# Shaping a minibinder for a dinitrogenase iron-molybdenum cofactor biosynthesis protein

Target sequence: MKVCVTAVSPGLEAEVDPRFGRAQYFVIVETDTMDCESIPNPNINAVGGAGIQSAQLVAEKGCKVVITGHVGPNAAQALQAAGVKVITGAQGLKVREAIEKFVKGDLKAEEINVSSNQSDMQSLKKEFEELKSKISELEERIKKLEQK

Starting binder sequence: SNLSPGELSEENQRSAMVMQKELYRKKRILQEAARRLKARGSPEANAIVRDINAILEEIDDLIDKGD

Structure prediction before any mutation:
């Protein structure tokens, strides 16, 4: 089974990167052999959609599970759509430790719950609208100053 | 709405992509404005730069929450 672990550096001895979409590396481990491929994240500086693009990347590599620290709702939706399960809260482990715990059944992979994810998306959308309002007010102050 | 789980997931992905692209666009506009206002250097311009920097932090936090 292919499992992706987000990591701060390459290899099985790397520490888990708590971020998913902008993790420094994706370490893809074949759990039957412990062979691994470490991919520098091409999406770390993406303009929009890093979580979605990173989810697509790990799915295209054939990963069935992602082990990481945190997952945002954009990334969670993309992983769920691709049939990739997620284990969160792995910060503080090395990649090898995370894989060994997963194989032993000490880490539980979950499917993303659509209702819970929809609630997270609504909260995110609300924050976005509030921020847009603040930005619009700030843009008006800039405009008035520069017209002087 | 009447969307199935798969259709709802696809709509949320599109909405999320639009949202993040807009945040990055606004971030770049505000960064450029901050550079212009720093060059002015007046007390009023400097106050707006401080408010720009606070908003840039909120933009970055919201981007991170989505990823």
């Amino acid at each position: 089974m292919k499992v992706c672990v987000t990591a701060v550096s390459p290899g099985l001895e790397a520490e888990v990167d708590p971020r998913f979409g902008r993790a420094q590396y994706f370490v893809i481990v074949e759990t039957d052999t412990m062979d691994c491929e470490s991919i520098p994240n091409p999406n770390i500086n993406a303009v929009g959609g890093a979580g979605i693009q990173s989810a697509q990347l790990v799915a295209e590599k054939g990963c069935k599970v992602v082990i990481t620290g945190h997952v945002g709702p954009n990334a969670a939706q993309a992983l769920q759509a691709a049939g990739v399960k997620v284990i969160t809260g792995a910060q503080g482990l090395k990649v090898r430790e995370a894989i060994e715990k997963f194989v032993k059944g000490d880490l539980k992979a979950e499917e993303i719950n659509v209702s819970s994810n929809q609630s997270d998306m609504q909260s995110l959308k609300k924050e976005f609208e509030e921020l847009k309002s603040k930005i619009s007010e700030l843009e008006e102050r800039i405009k008035k100053l520069e017209q002087k | 709405s009447n969307l199935s789980p798969g259709e709802l997931s696809e709509e949320n992905q599109r909405s999320a992509m639009v949202m993040q692209k807009e945040l990055y666009r606004k971030k770049r506009i505000l960064q450029e404005a901050a550079r212009r206002l720093k060059a002015r250097g007046s007390p009023e311009a400097n106050a707006i730069v401080r408010d720009i920097n606070a908003i840039l932090e909120e933009i970055d936090d919201l981007i991170d929450k989505g990823d």

The target is a bacterial dinitrogenase iron-molybdenum cofactor biosynthesis protein, and the site has two parts. A long target helix presents a hydrophobic stripe (L124, F128, L131, I135, L138, I142, L145) bordered by charged residues. Nearby lies a more polar patch, built from target R19, R22, N74 and the loop around V47 and G48. The 67-residue binder spans both parts with two helices.

All structures and binding outcomes here come from computation, not measurement. Each round is compared with the parent, the best design up to that point.

## The polar patch and the charged borders

Round 1. Is it true that the A16S variant binds more poorly than the parent?

Result: No, predicted binding is comparable. Binder A16 rests against target N74, and serine's hydroxyl turns that contact into a hydrogen bond. The bond may only repay the cost of taking the hydroxyl out of water. The change is not kept.

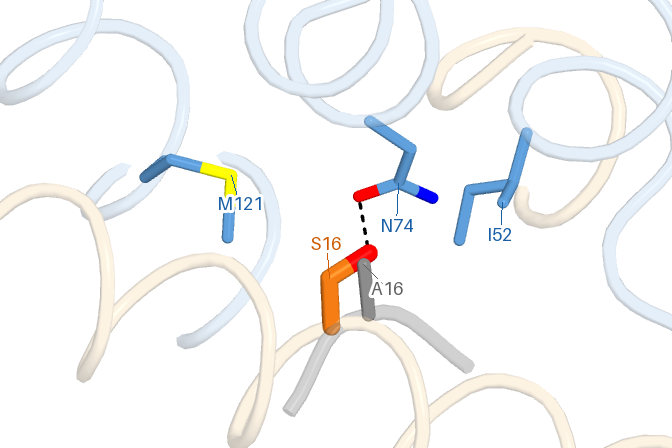
Binder A16S beside target I52, N74 and M121, with the old side chain in gray, the new one in orange and target residues in blue. In every panel, a dashed line is a polar contact in that particular model; the description keeps to bonds found in a majority of the models.

Round 2. Do A16G, R36Y, E58F and K65E together compromise binding?

Result: Yes, predicted binding falls sharply, and the parent stays. Binder R36, E58 and K65 give up salt bridges to target E146, K134 and E127, respectively, and the new E65 puts a negative charge near E127. Glycine loosens the contact with target N74 and may destabilize the first helix. Any of these could contribute.

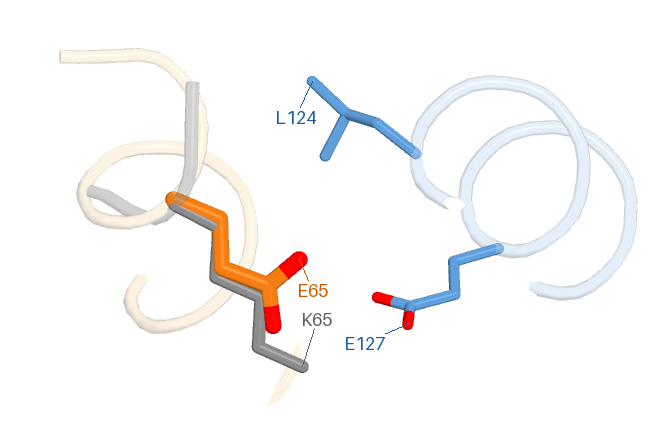
Binder K65E with target L124 and E127.

Round 3. Is binding gained or reduced with K26R and D64T?

Result: Gained, according to the prediction, and both changes enter the parent. Binder R26 does what lysine did, lying against target I135 and pairing with E139. Binder D64 has no steady partner, whereas T64 meets target R19. This round alone cannot divide the credit.

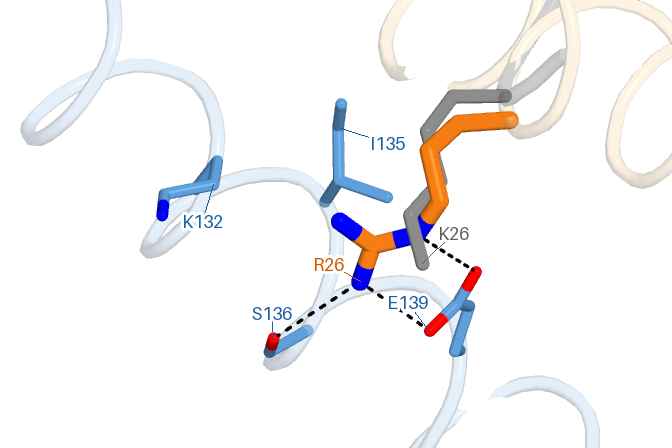
Binder K26R with target K132, I135, S136 and E139.

Round 4. Would T64D be a step backward?

Result: Yes, modelled binding worsens, so T64 stays. Aspartate trades the contact with target R19 for a salt bridge to target R22, evidently an unfavorable exchange despite the matching charges. Because binder R26 remains, this reversal shows that threonine contributes to the parent's predicted advantage.

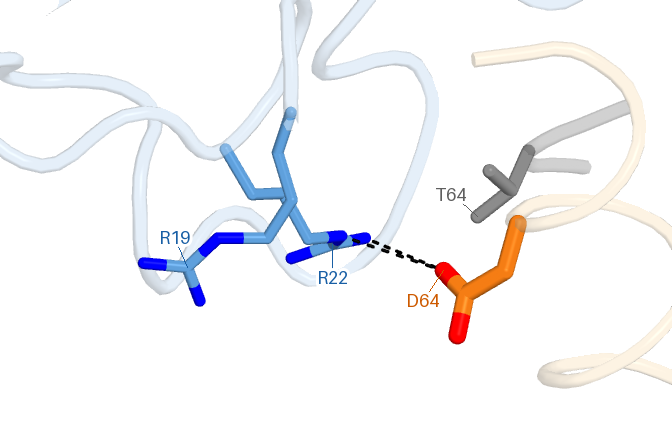
Binder T64D with target R19 and R22.

## The long target helix and the binder's tail

Round 5. How do L8I, L30F, L62Y and K65I affect affinity?

Result: Predicted affinity decreases, and the set is dropped. Binder F30 reaches beyond target I135 to L138, E139 and I142, while Y62 adds a hydrogen bond to the backbone of target L124. However, binder I65 loses the salt bridge to target E127, and I8 loses a faint contact with target Q118. The lost charge pair may outweigh the wider aromatic contacts, though no change is isolated.

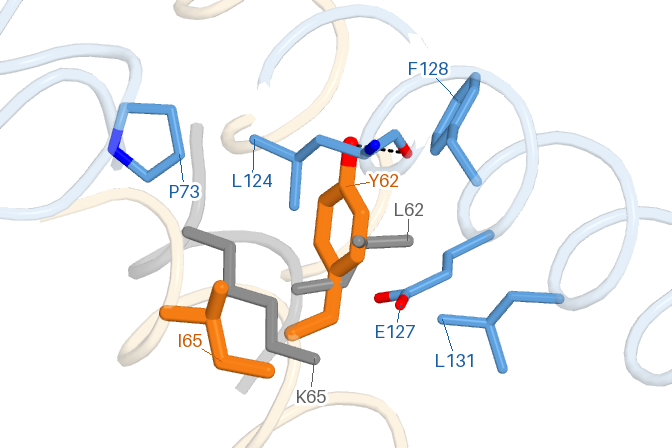
Binder L62Y and K65I with target L124, E127, F128 and L131.

Round 6. Does binding drop with I29L?

Result: Yes, it drops in the prediction, and I29 stays. Binder I29 only grazes target E139, and leucine has no steady target contact. Contacts shift elsewhere, around target N74 and V47, but offer no clear explanation.

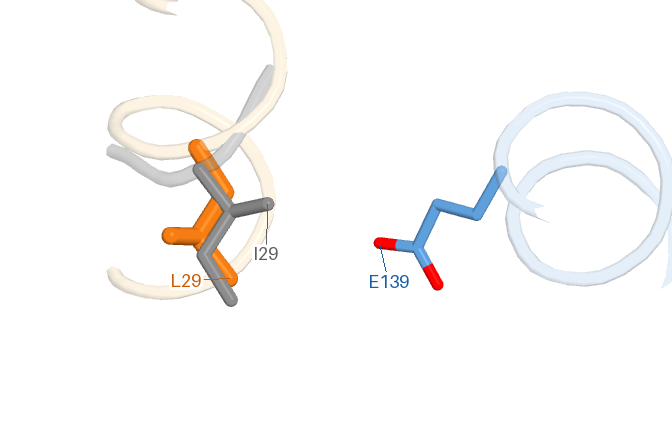
Binder I29L with target E139.

Round 7. Is it true that the I55Q variant binds more poorly than the parent?

Result: Yes, it is predicted to, and I55 stays. Binder I55 nestles among target L131, K134, I135 and L138, whereas glutamine keeps only K134 and L138. A polar amide probably suits this hydrophobic stripe less well than a branched hydrocarbon does.

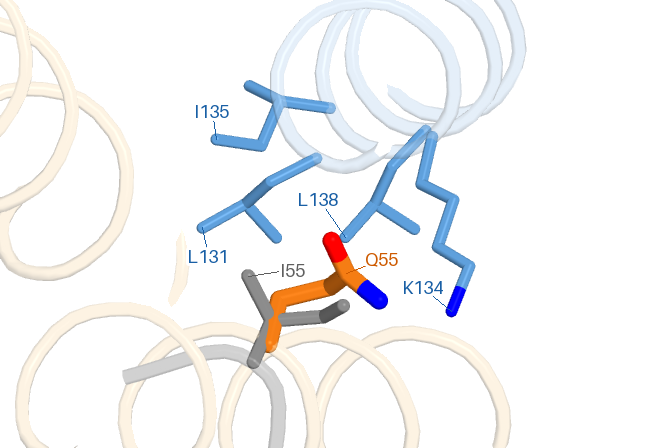
Binder I55Q with target L131, K134, I135 and L138.

Round 8. Do L37Y and D67Q compromise binding?

Result: Yes, computed binding weakens, and neither is kept. Binder Y37 adds a hydrogen bond to leucine's partner, target E146, and reaches I142 and L145, but binder A33 and R40 lose their contacts there. At the tail, Q67 forfeits the salt bridge to target R22, and its backbone hydrogen bond moves from target N74 to G72. Either the added bulk or the lost charge could be responsible.

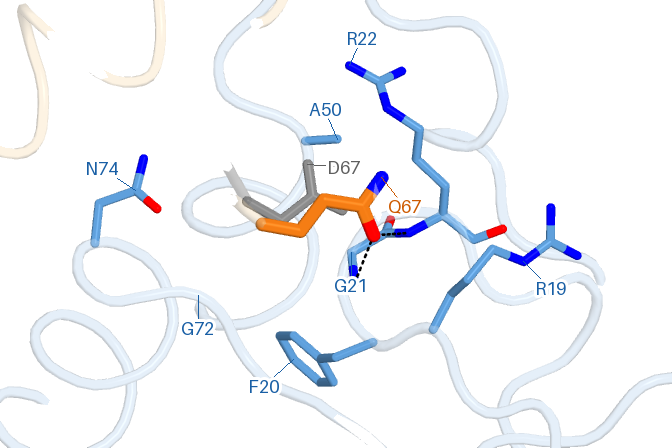
Binder D67Q with target G21, R22, G72 and N74.

Round 9. Is binding gained or reduced with R26E?

Result: Reduced, in the prediction, so R26 stays. Glutamate still lies against target I135, but the salt bridge to target E139 becomes a meeting of like charges. Lysine and arginine both make that bridge, suggesting that this position needs a positive charge.

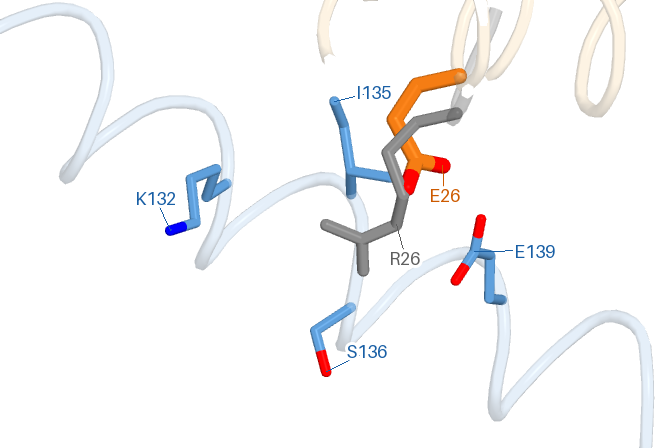
Binder R26E with target K132, I135, S136 and E139.

## Around target F128 and V47

Round 10. Would E22F be a step backward?

Result: No, it is a predicted step forward, and F22 joins the parent. Binder E22 already touches target F128, and phenylalanine keeps that contact while reaching target K132. Its ring probably makes a better neighbor for another aromatic ring and for the hydrocarbon stem of lysine.

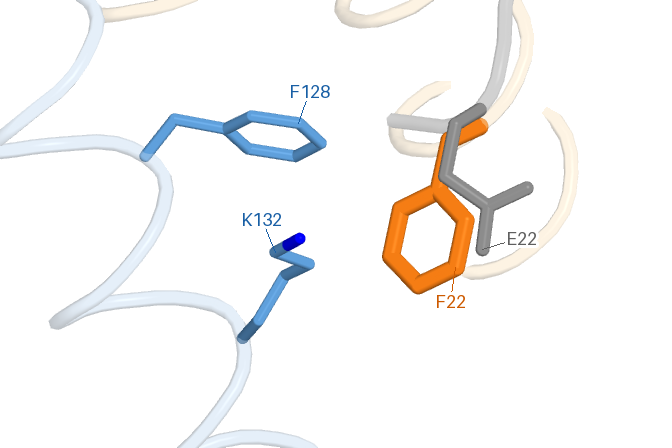
Binder E22F with target F128 and K132.

Round 11. How does Y24A affect affinity?

Result: Predicted affinity decreases greatly, and Y24 stays. The binder's tyrosine leans on target V47, which alanine can scarcely reach. Removing the ring likely leaves this part of the target loop poorly covered.

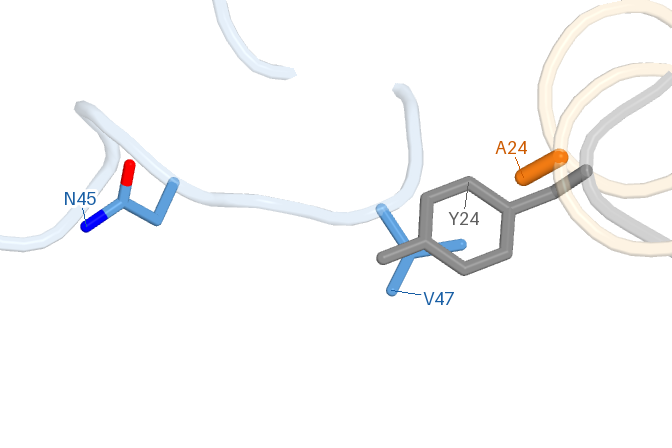
Binder Y24A with target N45 and V47.

Round 12. Does binding drop with L23N, I55V, I63V and K65M?

Result: Yes, modelled binding drops, and the parent stands. Binder N23 only skims target F128 and L131, where leucine sits snugly. Binder V55 loses target L131 and K134 while gaining I135, and V63 picks up target G48. Binder M65 touches target L124 and E127 but cannot form lysine's salt bridge. Poorer hydrophobic contact and the lost charge are both plausible causes.

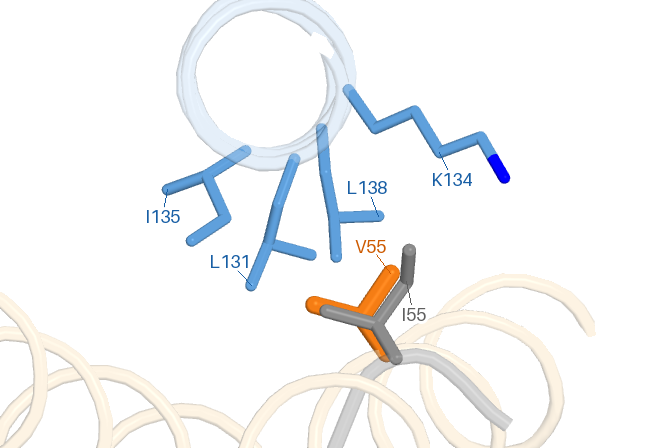
Binder I55V with target L131, K134, I135 and L138.

Round 13. Is it true that the M19T variant binds more poorly than the parent?

Result: Yes, predicted binding is far poorer, so M19 stays. Both side chains contact target F128, so that contact alone does not explain the loss. Threonine is shorter and less suited to a helix, which may account for binder N12 and Q13 losing hydrogen bonds to target Q118 and N74.

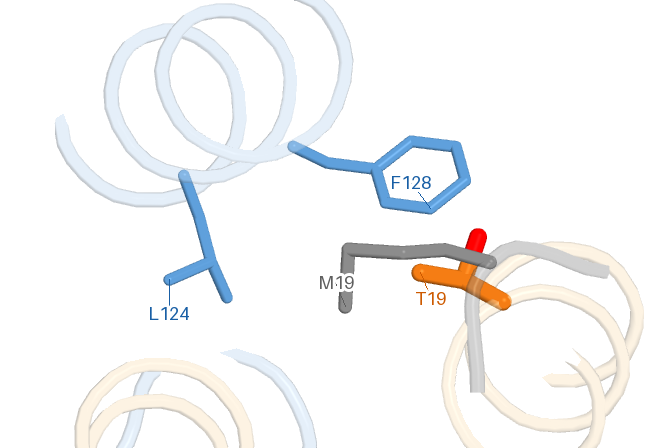
Binder M19T with target L124 and F128.

## The ends of the interface and the target loop

Round 14. Does S9K compromise binding?

Result: Yes, the prediction is weaker binding, and S9 stays. Binder S9 brushes target N74 and Q77, while lysine settles more firmly against Q77. Binder M17 loses contact with target G48, but the cause of the decline is unclear.

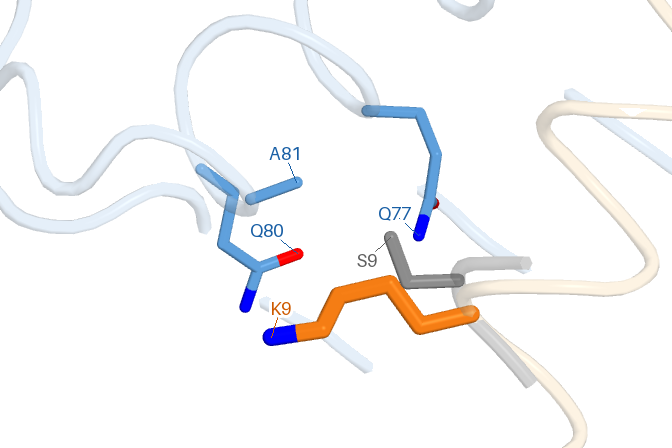
Binder S9K with target Q77, Q80 and A81.

Round 15. Is binding gained or reduced with S9A, F22E, Y24M and T64D?

Result: Greatly reduced, as computed, and none is kept. Binder A9 makes a backbone hydrogen bond to target Q77, but E22 loses target K132, M24 makes only glancing contact with target V47 and G48, and D64 swaps target R19 for R22. The set undoes two favorable changes and removes the ring that appears important in round 11, so several losses probably add up.

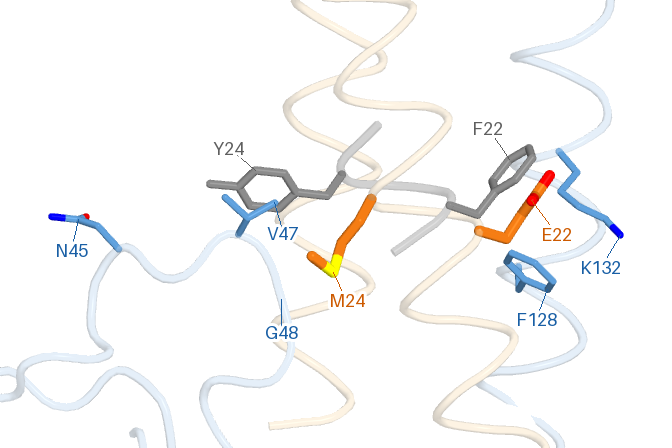
Binder Y24M and F22E with target V47, G48, F128 and K132.

Round 16. Would I48V be a step backward?

Result: No, predicted binding stands about still, and the parent keeps I48. Isoleucine contacts target R141, I142 and L145, while the smaller valine retains only L145. Binder L37 now also meets L145, which may compensate.

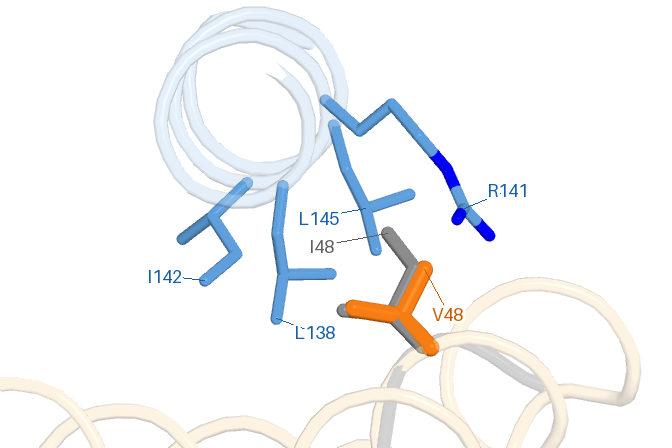
Binder I48V with target L138, R141, I142 and L145.

Round 17. How do E11A, A16S, E32A and G66L affect affinity?

Result: Predicted affinity increases, and all four enter the parent. Binder L66 keeps glycine's backbone hydrogen bond to target N74 and adds hydrophobic contact with target L124. Binder S16 turns a faint contact with N74 into a hydrogen bond. Binder positions 11 and 32 have no steady target partner before or after, though alanine may stabilize the helix. A16S alone is neutral on an earlier parent, making L66 an appealing explanation, but an unproven one.

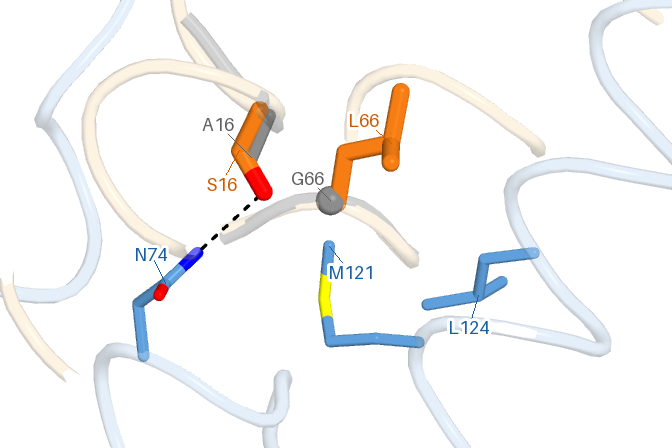
Binder G66L and A16S with target N74, M121 and L124.

Round 18. Does binding drop with Q20R?

Result: Yes, predicted binding drops steeply, and Q20 stays. Binder Q20 fits against target G48. Arginine forms a hydrogen bond to that residue's backbone but brings a positive charge close to target R22, and binder K21 and L23 lose contact with target V47 and L131. Repulsion and added bulk probably outweigh the new bond.

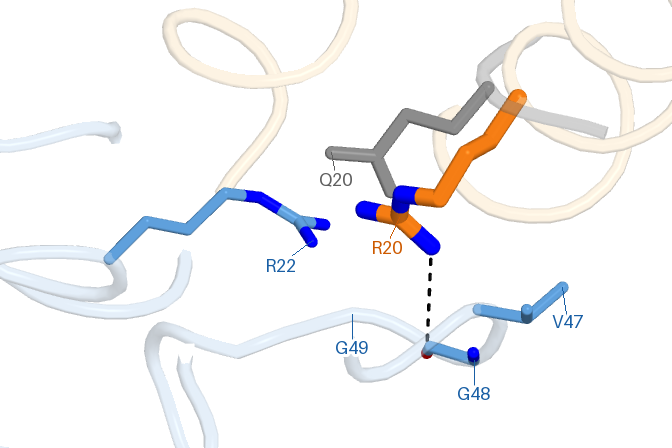
Binder Q20R with target R22, V47, G48 and G49.

## The whole interface

The best design is the parent from round 17, carrying E11A, A16S, E22F, K26R, E32A, D64T and G66L. It is predicted to bind far better than the starting binder, and its interface is modelled with confidence.

Final binder sequence: SNLSPGELSEANQRSSMVMQKFLYRRKRILQAAARRLKARGSPEANAIVRDINAILEEIDDLITKLD

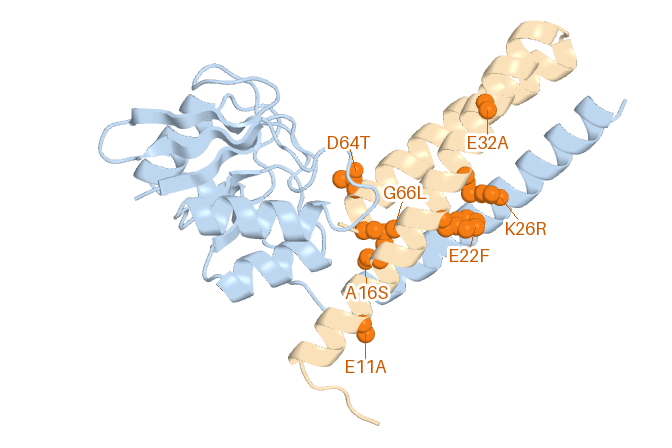
The final complex, with the target in pale blue, the binder in pale orange and side chains that differ from the start as orange spheres.

Along the target's long helix, the predictions favor hydrophobic binder side chains: methionine at 19 and phenylalanine at 22 against target F128, and isoleucine at 55 between target L131 and L138. Binder L23, L62 and L66 extend this surface, though none is tested alone, and position 48 tolerates valine.

Along that helix's borders, they favor complementary charge, most clearly a positive residue at binder position 26 facing target E139. Binder R36, E58 and K65 also form salt bridges, although the evidence for keeping them comes from combined changes.

At the polar patch, they favor binder tyrosine at 24 against target V47, neutral glutamine at 20 against target G48, threonine at 64 beside target R19, and probably aspartate at 67 paired with target R22.

The predictions argue against placing like charges near target R22 or E139, shortening binder M19 or Y24, putting a polar residue at 55, and introducing S9K or I29L. An extra hydrogen bond or salt bridge does not by itself improve predicted binding, so each should be weighed against the contacts it replaces.